Client: Which surface does this minibinder cover? The target is a HicA family toxin from a type II toxin-antitoxin system of Gelria sp. Kuro-4.

Target sequence: MPPRFRDLKRYLETHGWVLVRNTDHFYYQKVLADGTVLRTRVSHALHKEIPPGQWQAILKYQLKVTEAEFWHGPAVD

Starting binder: SGEGSLSEDELLDFVEADFQEIARIAKREMEAKKRASAKFLRKLAKLEKKVRKAKKNKDVKALDKTLDELMELVA

A model of the two together, with the target as the first chain:
């Protein structure tokens, strides 16, 4: 069952992502140690569930973590 | 705080870069699996054209929409 956008926002803020713009979406960026830049967007509709297809794409292409790491990974830089 | 550290032009670059990274990975995976369909590649090419147009027009909303469409395509 996919999370709500609020859950994604909380994850980003506890895992080293930085809010870089807040307009039509919350736009987050994470700069990895090797200089790689990861990017994702969070809808302002924080109460809504993330559509399942969108959620799988966020995990795979943007966060680059497994669902287990999303829910149970330790908070890091 | 509401706008954050990115200007409007930098935001266009942000969303474009987000799109290009997803597209790059998805295209590489389809080619590596020898399962690239002509339909997928045509849809991706149309989205890439929309990205170029939205970027030229400095239209963040259109660029965000196109990224949404890509994320649906690769879902």
């Amino acid at each position: 069952m996919p999370p709500r956008f609020r859950d994604l926002k909380r994850y980003l803020e506890t895992h080293g992502w930085v809010l870089v713009r807040n307009t039509d979406h919350f736009y987050y960026q994470k700069v990895l140690a090797d200089g790689t830049v990861l990017r994702t967007r969070v809808s302002h509709a924080l109460h809504k569930e993330i559509p399942p297809g969108q959620w799988q794409a966020i995990l795979k292409y943007q966060l680059k973590v497994t669902e287990a790491e999303f829910w149970h990974g330790p908070a890091v830089d | 705080s509401g706008e954050g550290s990115l200007s409007e032009d930098e935001l266009l670059d942000f969303v474009e870069a987000d799109f290009q990274e997803i597209a790059r990975i998805a295209k590489r995976e389809m080619e590596a699996k020898k399962r690239a369909s002509a339909k997928f590649l045509r849809k991706l090419a149309k989205l890439e054209k929309k990205v170029r147009k939205a970027k030229k027009n400095k239209d963040v909303k259109a660029l965000d929409k196109t990224l949404d469409e890509l994320m649906e395509l690769v879902a």

Consultant: It covers target strands bearing Val20, Arg21, Tyr27, Arg39 and Arg41, a loop with Asp24 and His25, and a helical stretch around Tyr61. The binder meets them with its N-terminal loop and helices 1 and 3. Every structure and outcome here is computed by a model, with no assay behind it.

Client: With the starting design as the baseline, what does D64G do to affinity?

Consultant: Nothing meaningful; predicted affinity holds steady and the baseline stays. Asp64, in binder helix 3, hydrogen-bonds to the target's His25 and Tyr27 and forms a salt bridge with Arg41. Glycine keeps only a backbone hydrogen bond to Arg41. It also removes a negative charge beside the target's Asp24, which may offset the losses.

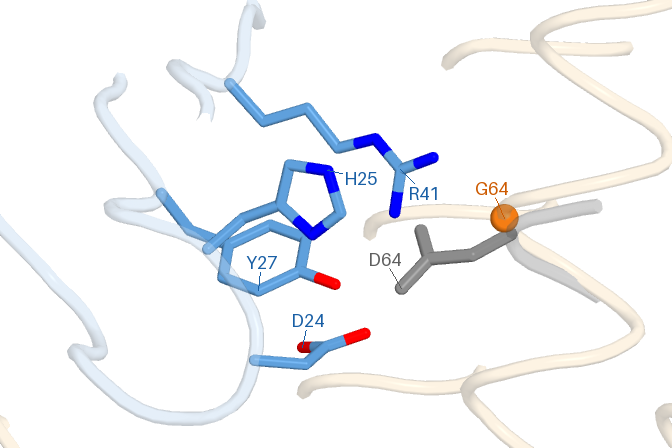
D64G beside target Asp24, His25, Tyr27 and Arg41, with the old side chain gray, the new orange and target residues blue. The close-ups each come from a single predicted structure, whose polar contacts are dashed; the description keeps to bonds found in a majority of the models.

Client: True or false: V74K strengthens binding.

Consultant: False; predicted binding gets weaker. Val74, near the end of binder helix 3, rests against the target's Tyr61. Lysine finds no lasting partner, and the binder's Ala26 loses that ring too. A charge probably suits this nonpolar patch poorly.

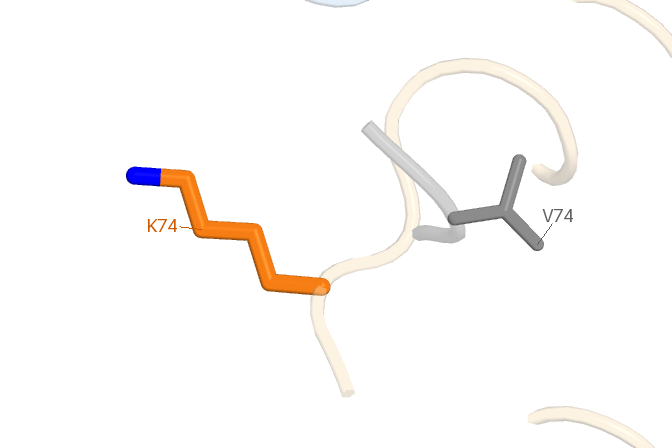
V74K, with the old binder laid onto the new pose and no target residue close enough to draw.

Client: Does L67F reduce affinity?

Consultant: Yes, the model says it does. Both side chains lie against the target's Arg41 from helix 3, but with phenylalanine the binder's Met71 loses contact with target Gln62. The larger ring may nudge its neighbors out of place.

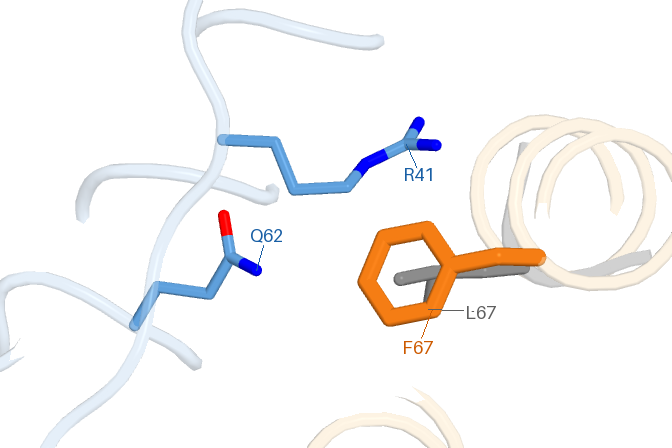
L67F with target Arg41 and Gln62.

Client: What do S5Y and D18H do together?

Consultant: They raise predicted affinity, and this variant becomes the baseline. In the binder's N-terminal loop, Ser5 made a backbone hydrogen bond with target Val20; tyrosine instead lies across Leu19, Val20 and Arg21. In helix 1, His18 keeps the aspartate's contact with target Arg39 and leans on Gln62 instead of hydrogen-bonding to it. Added packing could explain the gain, but this variant cannot separate the changes.

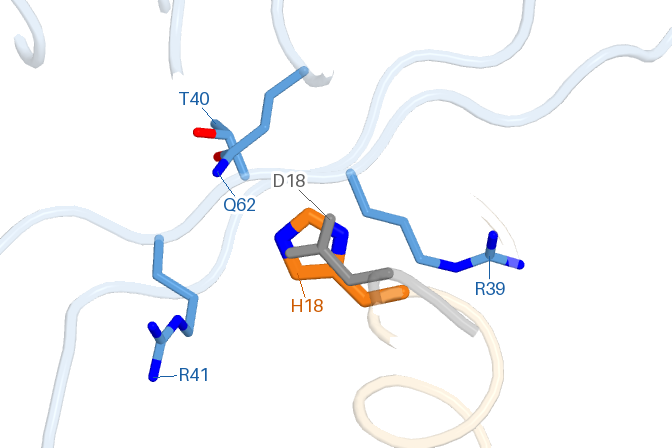
D18H with target Arg39, Thr40, Arg41 and Gln62.

Client: True or false: K33A strengthens binding.

Consultant: True, modelled binding improves, and Ala33 joins the baseline. Neither residue at this helix 1 position holds onto the target, so contacts don't explain it. Alanine may favor the helix, or remove a positive charge in the vicinity of target Lys60.

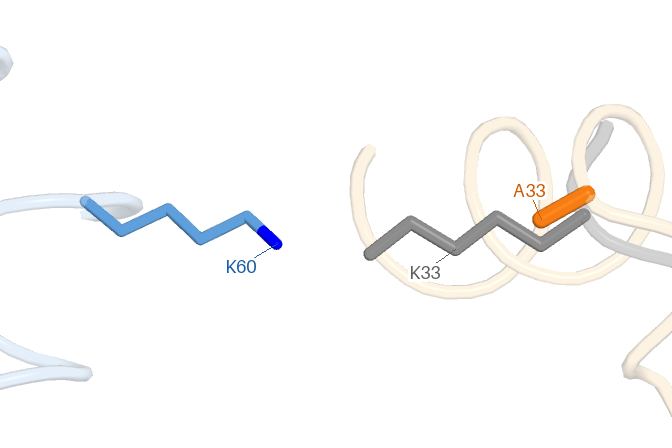
K33A with target Lys60.

Client: Do L6F and L67V together reduce affinity?

Consultant: Yes, sharply, in the prediction. Like the leucines they replace, the binder's Phe6 keeps backbone hydrogen bonds with target Val20 and Arg21, and Val67 still meets Arg41. The unchanged contacts explain little, and neither change can be singled out.

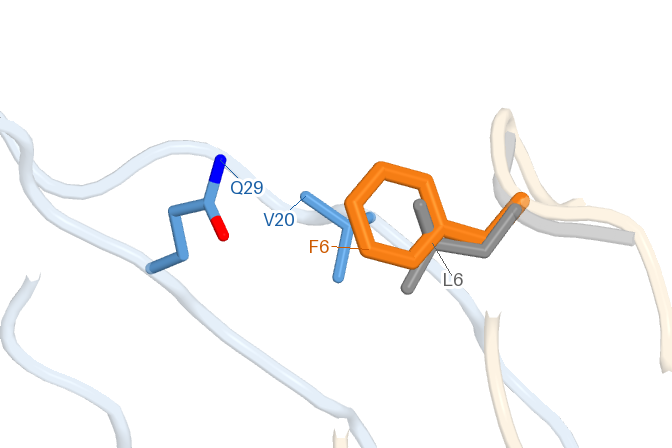
L6F with target Val20 and Gln29.

Client: What does F19V do to affinity?

Consultant: It lowers predicted affinity greatly. Neither residue at this helix 1 position has a steady target contact, yet the binder's Tyr5 loses target Arg21 and His18 picks up Thr40. Phe19 may support the binder's own fold, so shrinking it could shift the interface.

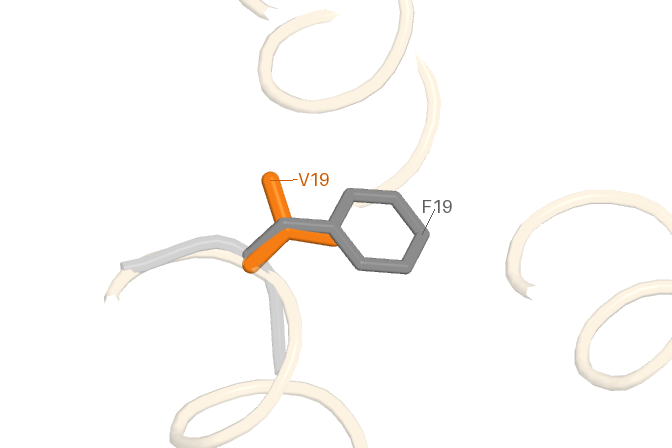
F19V, with no target residue close enough to draw.

Client: True or false: D64N strengthens binding.

Consultant: False; computed binding gets much weaker. The binder's Asn64 hydrogen-bonds to target Asp24, Tyr27 and Arg41, but gives up the Arg41 salt bridge and the hydrogen bond to His25. Glycine lost those too with little effect, on an earlier baseline, so their loss alone doesn't explain this.

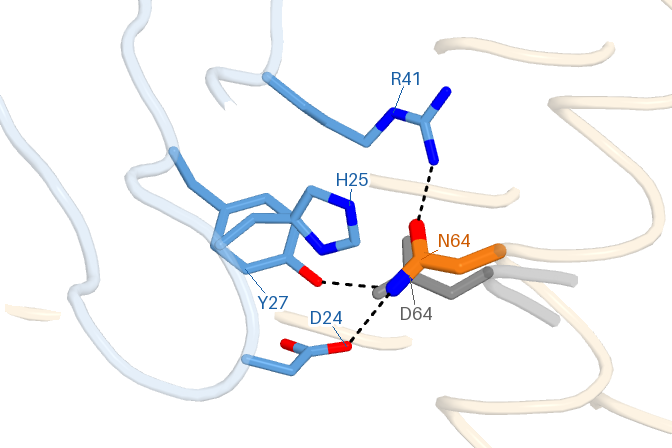
D64N with target Asp24, His25, Tyr27 and Arg41.

Client: Does Y5S reduce affinity?

Consultant: Yes, the predicted drop is large. Serine regains its backbone hydrogen bond with target Val20 but forfeits the ring's cover of Leu19, Val20 and Arg21. This reversal isolates the binder's Tyr5, and suggests that covering the strand is worth more than that bond.

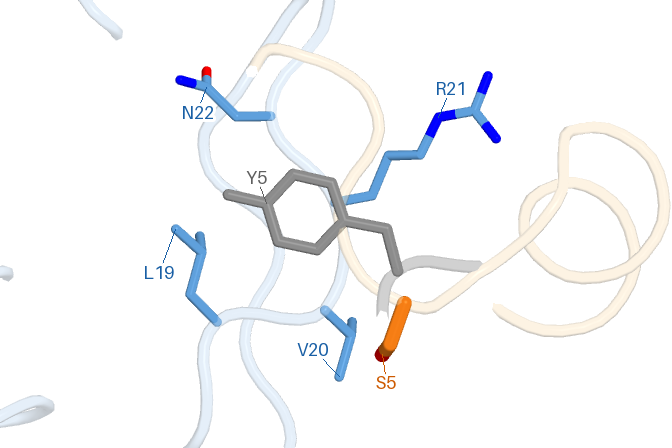
Y5S with target Leu19, Val20, Arg21 and Asn22.

Client: What does V74D do to affinity?

Consultant: It lowers predicted affinity steeply, and the model can no longer place the binder reliably. Aspartate replaces the valine that met target Tyr61. Both charge signs have now fared poorly here, consistent with a preference for nonpolar contact.

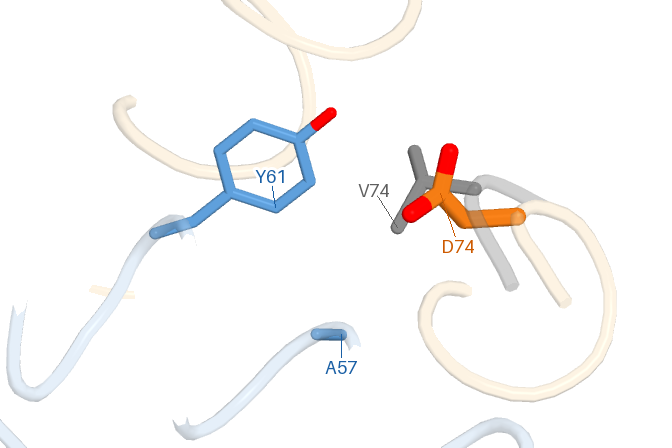
V74D with target Ala57 and Tyr61.

Client: True or false: E21I strengthens binding.

Consultant: False; modelled binding weakens. Glu21, in binder helix 1, forms a salt bridge with target Lys64. Isoleucine cannot, and only grazes Arg39, so the lost charge pair is the likely cost.

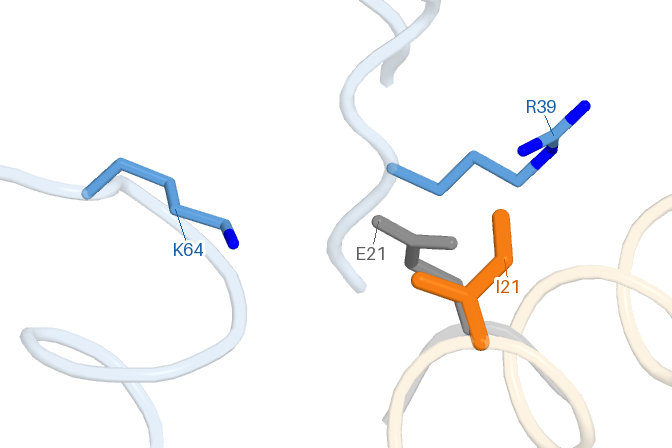
E21I with target Arg39 and Lys64.

Client: Do K61E and M71D together reduce affinity?

Consultant: Yes, heavily in the prediction, leaving no trustworthy binding arrangement. In binder helix 3, Lys61 paired with target Asp24, and Met71 nestled against Ala57, Ile58 and Gln62. Glutamate could repel Asp24, and aspartate would bring charge to a largely nonpolar spot. Either or both may be responsible.

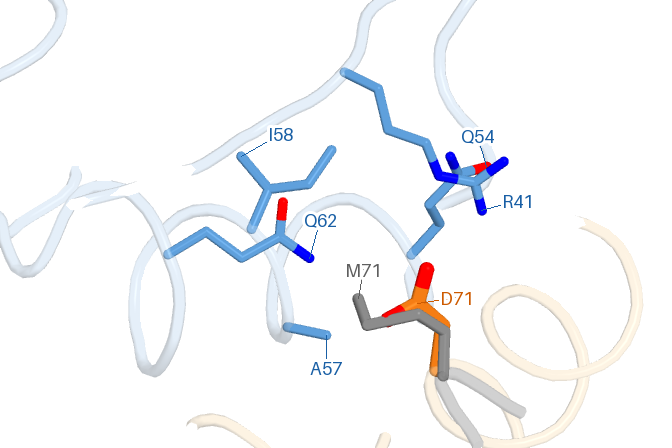
M71D with target Arg41, Gln54, Ala57, Ile58 and Gln62.

Client: What do L6Q and V74P do together?

Consultant: They lower predicted affinity greatly, and the binder's placement becomes uncertain. Its Leu6 lay against target Val20, and Val74 against Tyr61. Glutamine makes the former site polar and proline may distort the end of helix 3, but their effects can't be separated.

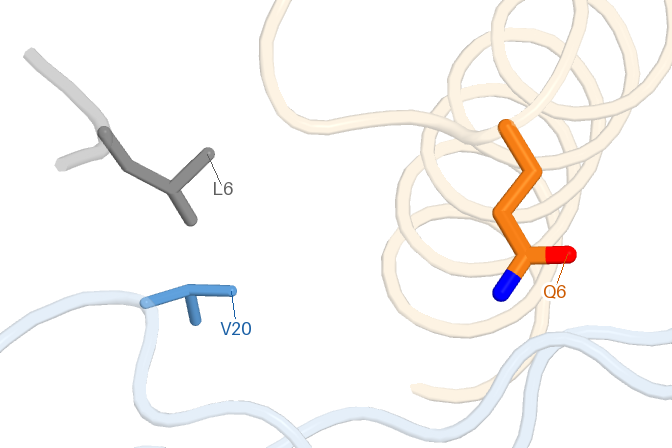
L6Q with target Val20, the variant laid onto the earlier design's pose.

Client: True or false: H18S strengthens binding.

Consultant: True, predicted binding improves, and the baseline now carries Ser18 with Tyr5 and Ala33. Histidine pressed against target Arg39 and Gln62, which serine only brushes. The binder's Asp64 gains contact with target His25, and Met71 trades Gln62 for Gln54. A smaller side chain may let the helices settle more comfortably.

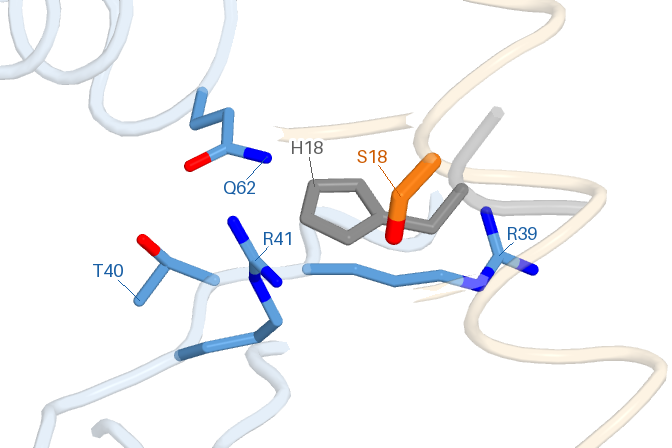
H18S with target Arg39, Thr40, Arg41 and Gln62.

Client: Does L11E reduce affinity?

Consultant: Yes, the computed loss is large. Leu11, in binder helix 1, sits against target Arg21 and Tyr27. Glutamate keeps those contacts and adds a salt bridge to Arg21 and hydrogen bonds to Thr23 and Tyr27, while the binder's Ser7 loses its backbone bond to Arg21. The new bonds probably fail to repay the cost of taking a charge out of water.

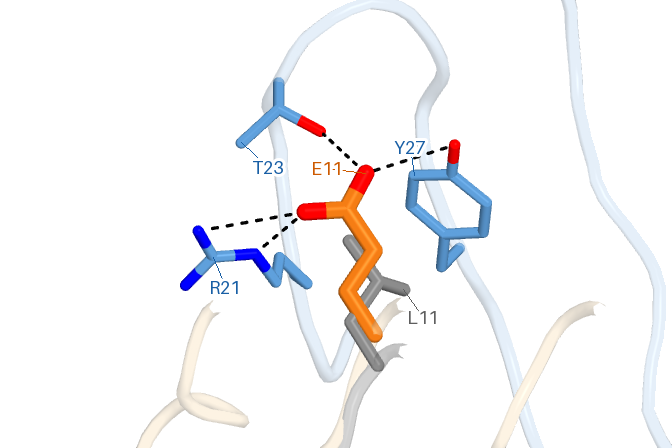
L11E with target Arg21, Thr23 and Tyr27.

Client: What does D68Y do to affinity?

Consultant: It lowers predicted affinity sharply. Asp68, in binder helix 3, forms a salt bridge with target Arg41, whereas tyrosine leans on Gln54. The binder's Lys61 also loses its pairing with target Asp24. Packing seems a poor substitute for these charge pairs.

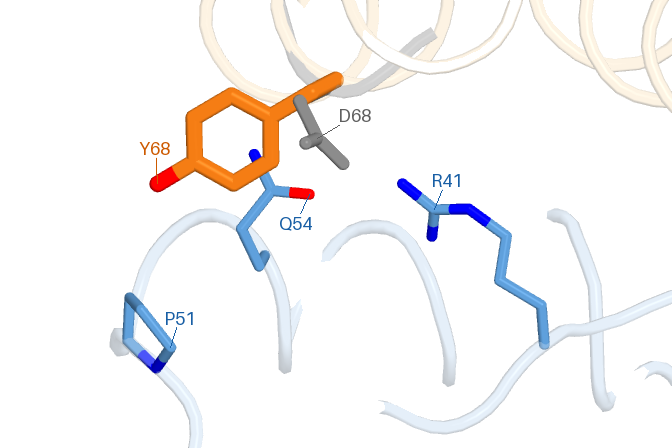
D68Y with target Arg41, Pro51 and Gln54.

Client: True or false: E29Y with D68A strengthens binding.

Consultant: False; predicted binding gets far weaker, with no dependable model of the complex. The binder's Glu29, in helix 1, paired with target Lys60, and Asp68 with Arg41. Neither replacement can form a salt bridge, a plausible cause, though each change's share is unknown.

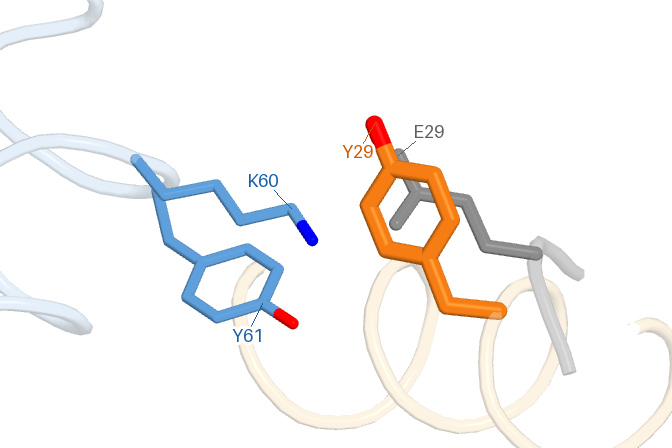
E29Y with target Lys60 and Tyr61.

Client: Do L11S and A17P together reduce affinity?

Consultant: Yes, greatly, by the model, which no longer settles on a convincing pose. Serine removes most of the leucine that met target Arg21 and Tyr27. Proline replaces an alanine touching target Arg39 and could kink binder helix 1. Either might account for it.

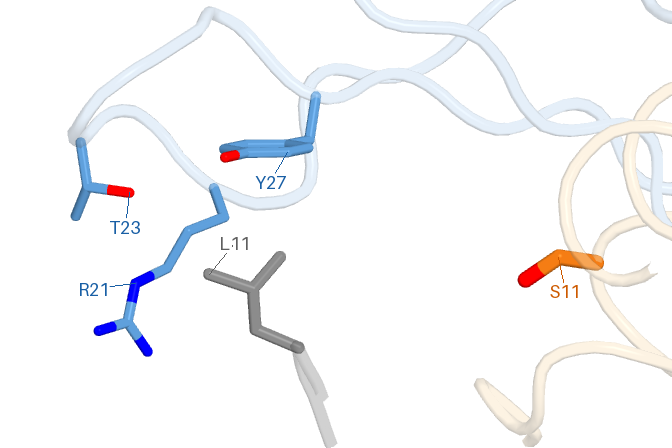
L11S with target Arg21, Thr23 and Tyr27, the variant laid onto the earlier design's pose.

Client: What do K61N and V74Y do together?

Consultant: They lower predicted affinity a great deal. The binder's Asn61 has a hydrogen bond to target Asp24 in place of lysine's salt bridge. Tyr74 still meets target Tyr61, but the binder's Ala26 loses that ring and Ile22 loses target Gln62. Lost charge pairing, crowding or both could be at work.

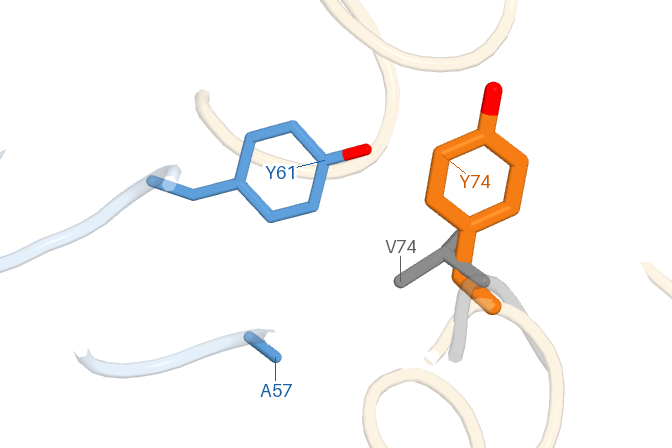
V74Y with target Ala57 and Tyr61.

Client: Which design comes out best overall?

Consultant: The one carrying S5Y, D18S and K33A relative to the start. Its predicted binding is far better than the starting design's, and its interface is modelled with confidence.

Final binder: SGEGYLSEDELLDFVEASFQEIARIAKREMEAAKRASAKFLRKLAKLEKKVRKAKKNKDVKALDKTLDELMELVA

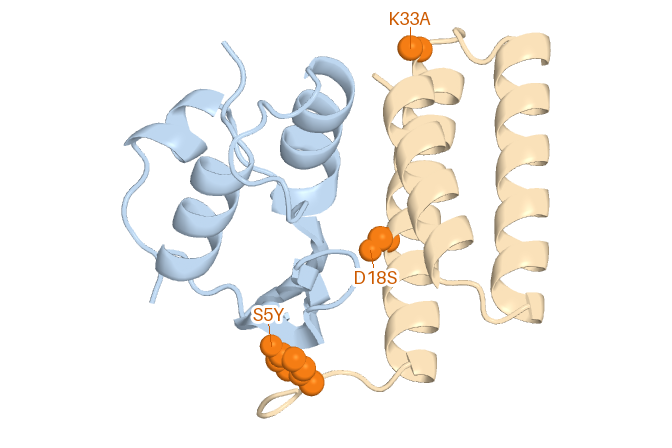
The whole final complex, with the target pale blue, the binder pale orange and side chains that differ from the start as orange spheres.

Client: So what does this target want from a binder?

Consultant: The predictions favor nonpolar cover for the target's strands and helix. On the strands, that means the binder's Tyr5 over target Leu19, Val20 and Arg21, and Leu11 against Arg21 and Tyr27. Binder Leu6 and Phe14 also lie there, though neither was changed alone. On the helix, binder Val74 meets target Tyr61 alongside Ile22, Ile25 and Ala26, with Met71 against Ala57 and Ile58.

They also favor matching charges: binder Glu21 with target Lys64, and binder Asp68 with target Arg41, where the binder's Leu67 also sits. The pairings of binder Glu29 with target Lys60 and binder Lys61 with target Asp24 look worth keeping, but those residues were only changed together with others. Within the binder, serine is preferred to histidine at 18 and alanine to lysine at 33, and Phe19 matters despite lacking a steady target contact.

The predictions argue against charges at binder positions 11 and 74, aromatic rings at 67 and 68, and asparagine at 64, although glycine was tolerated there in the starting design. Extra hydrogen bonds or salt bridges alone are no assurance of better predicted binding.